# A nanobody against a bacterial CPCC domain

The target was a cysteine-rich CPCC domain-containing protein from bacteria, possibly one domain of a longer chain.

Target sequence: MAVDASLHACPCCGKRTLPERGHYDICDNCDWEDDPSQESSPDRGGGANVVSLEEARKNYAKYGVSDPVDCTR

Starting nanobody (VHH): QLQLVESGGGLVQAGGSLRLSCTASGSTKLMGWFRQGPGKEREFVASIRVNNGNTYYVDSVKGRFTISRDNAKNTLYLQMNSLKSEDTAVYYCAAIHRYYRRSFSHWGKGTRVTVSS

Computed backbone of the complex, before any changes:
Amino acid sequence: MAVDASLHACPCCGKRTLPERGHYDICDNCDWEDDPSQESSPDRGGGANVVSLEEARKNYAKYGVSDPVDCTR
Amino acid sequence: QLQLVESGGGLVQAGGSLRLSCTASGSTKLMGWFRQGPGKEREFVASIRVNNGNTYYVDSVKGRFTISRDNAKNTLYLQMNSLKSEDTAVYYCAAIHRYYRRSFSHWGKGTRVTVSS
């Protein structure tokens, strides 16, 4: 059985949404952009995603999206 | 352009129920409700992811509020039960556009909910 074998787990939400790991694909479940440098350094913001992977995981758990609010205007 | 229009706000007694609606004029991937009470910052209430129906709630409303969506009508609902005076706020529908934003970037004008004790 290879139902989900063609998709890879998103580092933010854990769902199998990515066609390949580390190729900057955007997760369809949480909107995390799979930047391998941010996966390697989970506390680092300012990559493909403004928020770090650590922050994105907390945001996903609370809001359902890796970066929920652009409230700085 | 994505437009969000809320309805269903009003005056309700504590312990009562109210249902808010929000119709979207375009494609969304996450829809949610925020609220702003008098003199307070806007706070998250609940959200739902369009493609899989997953829901998320702030702790203070869990068990009392239910977010849902009618895909055919592109309409978001918030069923509010067991209302408390602290639920008094302007409730804003918010959305993440399907194609070019990854954060809540589209907001309705809000609908007022007043809970009398």
């Amino acid at each position: 059985m290879a139902v989900d074998a063609s998709l890879h787990a998103c580092p933010c939400c854990g769902k199998r949404t990515l066609p390949e790991r580390g190729h900057y694909d955007i997760c369809d479940n949480c909107d995390w952009e799979d930047d391998p440098s941010q996966e390697s350094s989970p506390d680092r913001g300012g990559g493909a995603n403004v928020v770090s992977l650590e922050e994105a995981r907390k945001n996903y758990a609370k809001y359902g999206v890796s970066d929920p609010v652009d409230c700085t205007r | 352009q994505l437009q969000l229009v809320e309805s269903g706000g009003g005056l309700v007694q504590a312990g009562g129920s109210l249902r808010l609606s929000c119709t979207a004029s375009g494609s969304t991937k996450l829809m949610g409700w925020f609220r702003q009470g008098p003199g307070k910052e806007r706070e998250f209430v609940a959200s739902i992811r369009v493609n899989n129906g997953n829901t998320y709630y702030v702790d203070s409303v869990k068990g009392r509020f239910t977010i849902s969506r009618d895909n055919a009508k592109n309409t978001l609902y918030l069923q509010m039960n067991s209302l408390k005076s602290e639920d008094t706020a302007v409730y804003y529908c918010a959305a993440i556009h399907r194609y070019y934003r990854r954060s809540f970037s589209h907001w309705g004008k809000g609908t007022r909910v007043t809970v009398s004790s």

The site took in the target's strands and loop from I26 to E33, a helix ending at Y63, and the loop running on from G64. At the start, binder K29, R49 and R102 formed salt bridges with the acidic strand residues, binder F44, S47 and Y56 met the helix end, and binder L30, I96, S103 and F104 lay along the following loop. Numbering is sequential along each chain and follows no antibody scheme.

Every structure and outcome here reflects a prediction model's view of the interface, and none was measured in a lab.

## The helix end and the loop beyond it

With Y56E in the binder, predicted binding weakened. The tyrosine, at the far edge of CDR2, had rested against target Y63 and G64, and the glutamate design could not be placed with confidence. A charged carboxylate was probably a poor substitute for a flat ring there. The start remained the running best.

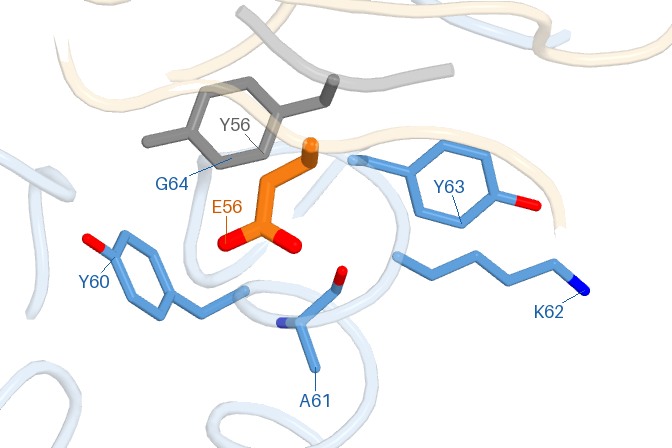
Y56E beside target Y60 to G64, with the old side chain gray, the new one orange and target residues blue. The close-ups each come from a single predicted structure, whose polar contacts are dashed; the text counts only contacts that most of the models share.

The computed call for S103G, in CDR3, was a gain. Serine had hydrogen-bonded to the backbone of target D67 and packed against V69 and D70, whereas glycine only grazed that loop. The pose shifted: binder R101 took over target I26 from R102, which also lost its bond to the target D31 backbone, and binder R49 lost its salt bridge to D31. Glycine's small size or backbone freedom may have let CDR3 settle more comfortably. This design became the running best.

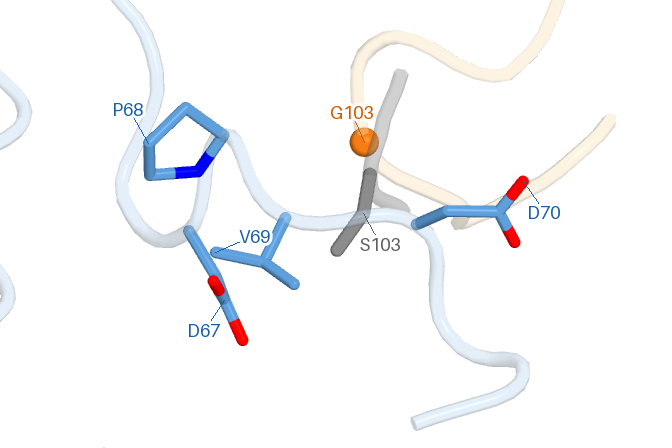
S103G against target D67, P68, V69 and D70.

Made together, Y56K, F104V and S105I were predicted to weaken binding greatly. Binder Y56 had covered the helix end, F104 had held target P68 through packing and a backbone-to-backbone hydrogen bond, and S105 had brushed target D70. No reliable pose emerged. Losing two aromatic rings was a plausible cause, but the blame could not be divided.

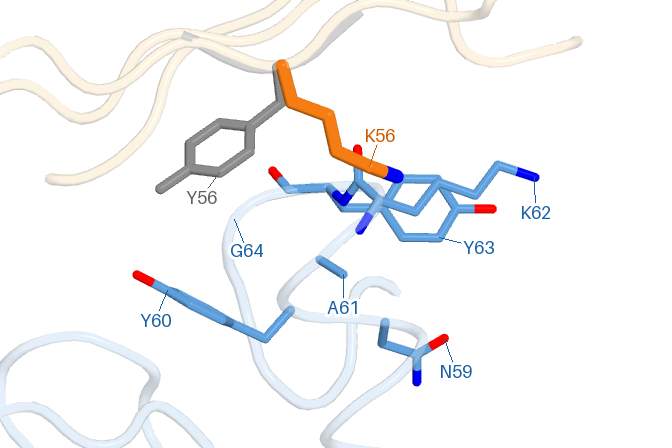
Y56K near target N59 to G64, with the variant laid onto the earlier design's pose.

Swapping in I96F gave a much weaker binder in the prediction. The isoleucine, at the base of CDR3, had packed against target V65, and with phenylalanine the model found no convincing arrangement. Both side chains are hydrophobic, so I suspect the ring's size and shape were the trouble.

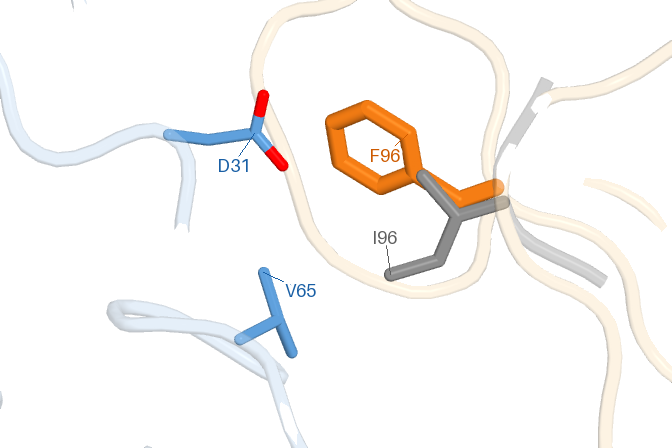
I96F with target D31 and V65.

The combination of R49T, R101M and G103W sharply decreased the binder's predicted affinity. In CDR2, R49 had hydrogen-bonded to the backbones of target N29 and G64, bridging two parts of the site. Binder R101 had lain on target I26, and G103 had skimmed the target's D67 to D70 stretch. The new pose was uncertain, and a lost bridge, lost positive charge or crowding by tryptophan could each have contributed.

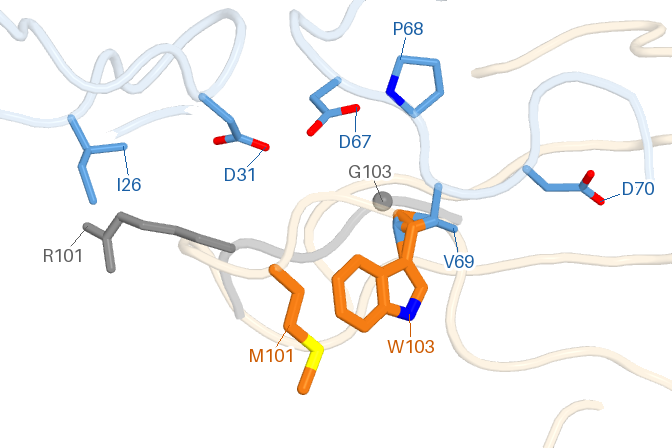
G103W and R101M with target I26, D31 and D67 to D70.

## CDR1 and the binder's arginines

With L30E, modelled binding fell steeply. This CDR1 leucine had shared target V65 with binder I96, and the glutamate design had no dependable pose. Burying a charge against valine would mean stripping away its water with nothing to pair it with, which may explain the loss.

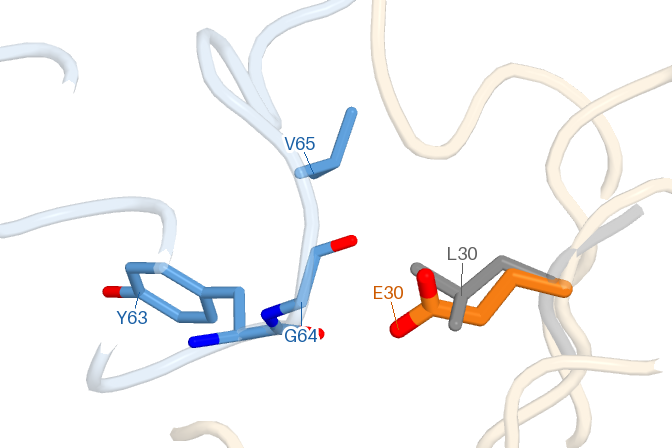
L30E near target Y63, G64 and V65, with the variant superimposed on the earlier design's pose.

The prediction for M31E, R98P and R102K together was a loss. Binder positions 31 and 98 made no steady target contact before or after. At 102, a light touch on target D70, C71 and T72 became an equally light one on V69, D70 and C71. The contacts did not explain this result.

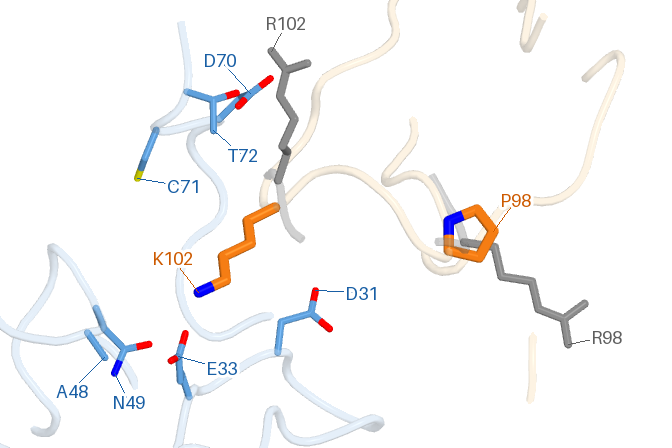
R102K and R98P with target D31, E33, A48, N49 and D70 to T72.

A related set, R49K, R98P and R102K, left predicted binding about as it was. Lysine at binder 49 kept the backbone hydrogen bonds to target N29 and G64 and the packing against N29, while binder Y56 picked up target K62. The two shared changes behaved as before, which cast suspicion on M31E in the previous design without isolating it. The running best still carried S103G alone.

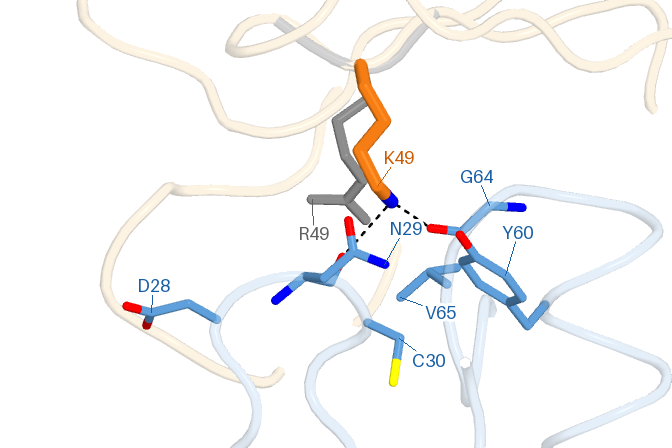
R49K among target D28, N29, C30, Y60, G64 and V65.

## Around target P68, D70 and Y63

Putting in S105R produced a weaker predicted binder. This CDR3 serine had only brushed target D70. An arginine might have paired with that aspartate, but the model could not settle on a pose, so there was no evidence of a salt bridge.

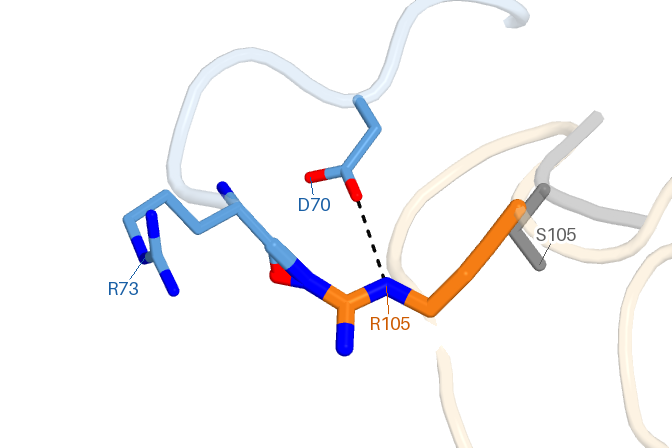
S105R near target D70 and R73.

At the same binder position, S105N decreased the computed affinity. The serine's glancing contact with target D70 again gave way to an uncertain placement. Since a charged and a neutral replacement both fared worse, serine's small size may have mattered, though so faint a contact explained little.

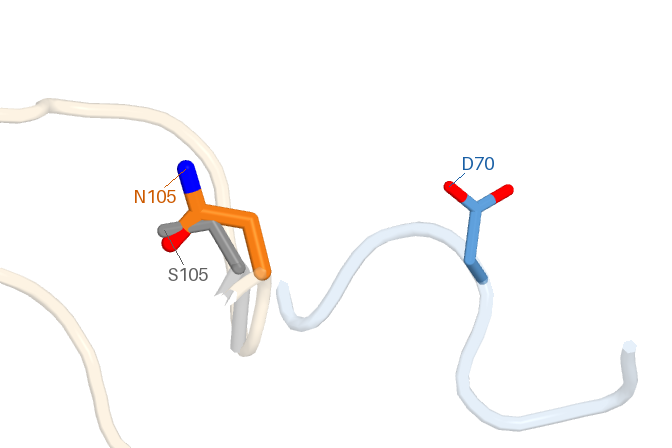
S105N beside target D70.

With Y56F, R101Y and G103L, binding was predicted to weaken. These changes removed the hydroxyl from the ring on target Y63 and G64, replaced the arginine on target I26, and added bulk beside the target's D67 to D70 stretch. With no trustworthy pose and three changes at once, their effects could not be separated.

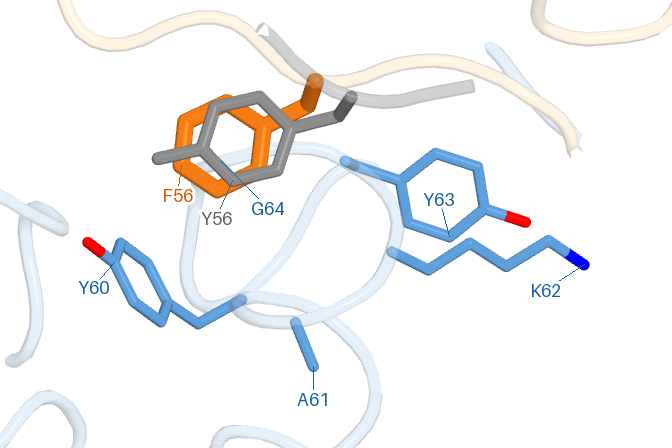
Y56F alongside target Y60 to G64.

The computed call for G103L alone was a large loss. Glycine had sat lightly against target D67 to D70, and leucine left the binder without a well-defined position. Taken with glycine's advantage over serine, this suggested that the turn had little room for a side chain or needed glycine's flexibility.

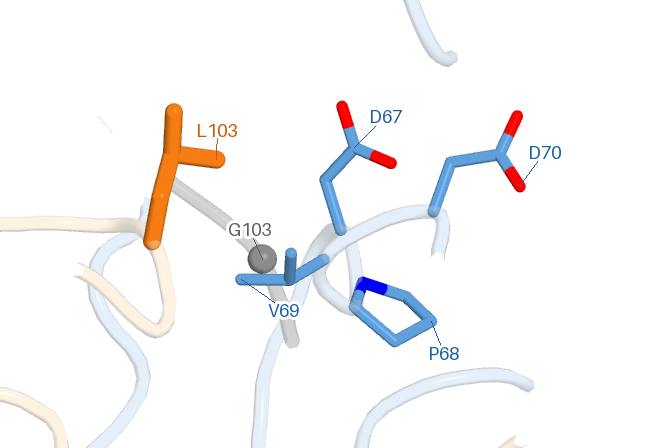
G103L against target D67, P68, V69 and D70.

One residue along, F104W greatly weakened modelled binding. Phenylalanine had packed against target P68 while the two backbones shared a hydrogen bond, and the tryptophan design could not be positioned reliably. Aromatic rings often sit well on proline, but the larger indole may not have fitted with the backbones so close.

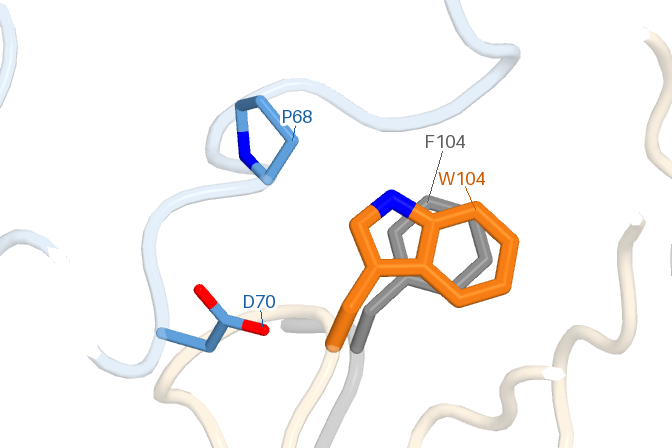
F104W with target P68 and D70.

Swapping in S47D, R102F and S105A left a far weaker binder by prediction. Binder S47 had hydrogen-bonded to the backbone of target Y63, while R102 and S105 made only marginal contacts around target D70. The pose became unreliable. Aspartate cannot normally donate a hydrogen bond as a hydroxyl can, which made S47D a suspect, but it was never tested alone.

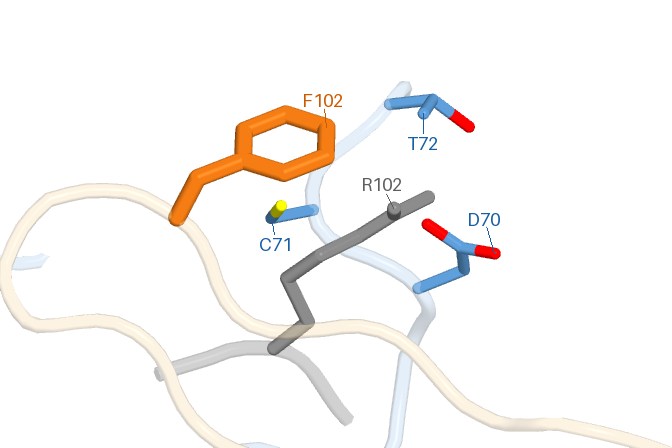
R102F near target D70, C71 and T72, with the variant overlaid on the earlier design's pose.

Within the binder, F104L cut predicted affinity sharply. The model no longer gave a clear pose in which to trace the packing or backbone bond to target P68. Leucine kept the hydrophobicity and tryptophan the aromaticity, yet neither served, so the position seemed to call for phenylalanine's particular shape.

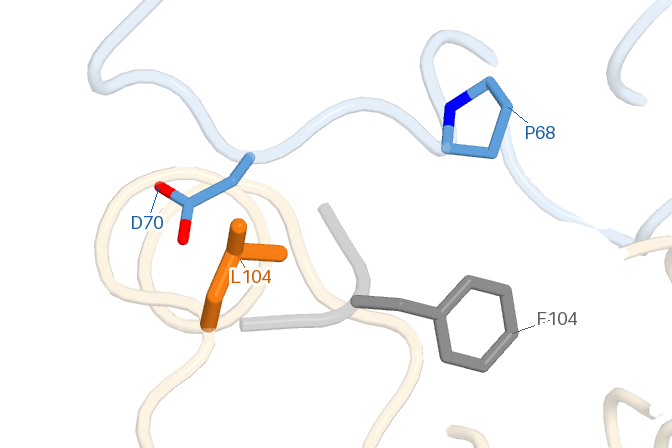
F104L near target P68 and D70, with the variant laid onto the earlier design's pose.

## CDR2 and its neighbors

With N54D, predicted binding improved greatly. The binder's asparagine had made no steady target contact, and aspartate just reached target K15. Elsewhere, binder K29 gained a salt bridge and a backbone hydrogen bond with target D28, and binder L30 moved from target V65 to G64. Attraction to the lysine and a better-seated CDR1 may both have helped, since the direct contact was slight for so large a gain. The running best now carried S103G and N54D.

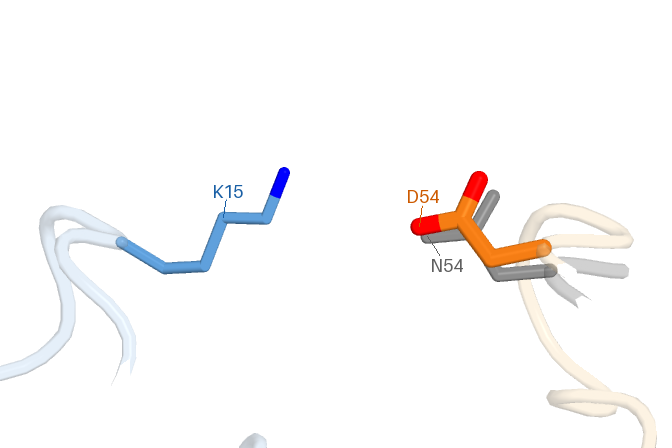
N54D beside target K15.

On that background, the computed call for Y56N was a large loss. Tyrosine had covered target K62, Y63 and G64, while asparagine reached only the first two, and the pose shifted. Binder K29 lost both links to target D28, and framework F34 came off target C71. Binder L30 regained target V65 and binder R102 engaged target D70 and T72, but these apparently could not make up for the missing ring.

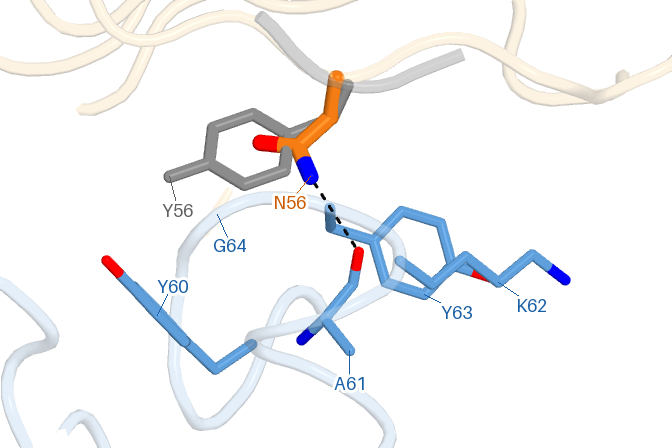
Y56N against target Y60 to G64.

Introduced together, R49N, Y56W and R98I strengthened predicted binding. Tryptophan spread across target Y60 through G64 and hydrogen-bonded to the Y60 backbone. Asparagine at binder 49 kept a hydrogen bond to target N29 but gave up the backbone bridge, and the change at 98 removed a salt bridge that R98 had by then formed with target D28. Binder K29 lost its D28 salt bridge too, while D54 formed one with target K15 and L30 regained target V65. The broader ring seemed the likeliest source of the gain, though no design isolated it. All three changes were kept.

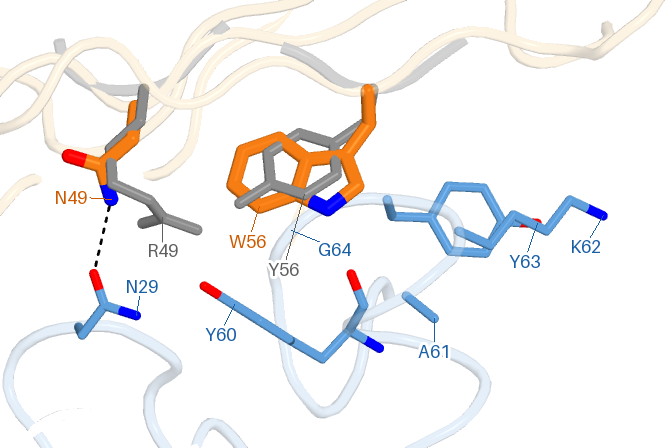
Y56W and R49N with target N29 and Y60 to G64.

## The whole interface

The best design overall carried R49N, N54D, Y56W, R98I and S103G. It ranked far above the start, and its interface was predicted with confidence.

Final sequence: QLQLVESGGGLVQAGGSLRLSCTASGSTKLMGWFRQGPGKEREFVASINVNNGDTWYVDSVKGRFTISRDNAKNTLYLQMNSLKSEDTAVYYCAAIHIYYRRGFSHWGKGTRVTVSS

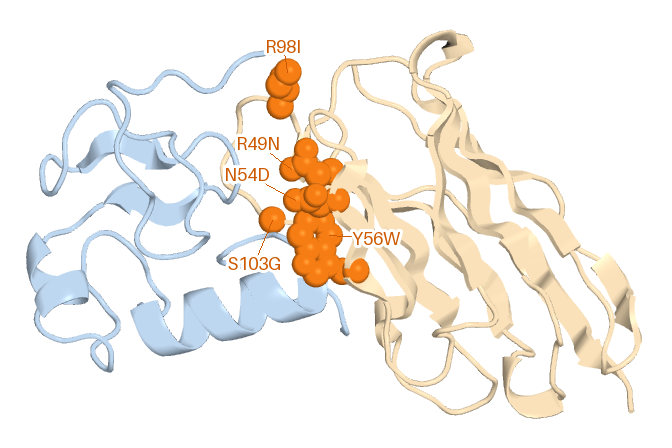
The final complex, with the target pale blue, the binder pale orange and side chains that differ from the start as orange spheres.

At the target's helix end, the predictions favored a broad aromatic at binder 56, with binder F44 and S47 holding target Y63. Glutamate and asparagine were poor choices at 56. Target V65 was best served by aliphatic L30 and I96, with a charge at 30 or a ring at 96 to be avoided. Along the target's following loop, the predictions preferred glycine at binder 103, phenylalanine at 104 and serine at 105, and penalized added bulk at all three. Binder F34, R42 and W107 completed that side around target C71.

Charge was favored where it had a partner: binder D54 with target K15, binder K29 with target D31, and binder R101 with target E33. Binder 49 hydrogen-bonded to target N29 as arginine, lysine or asparagine, so a polar side chain with enough reach appeared to matter more there than a positive charge.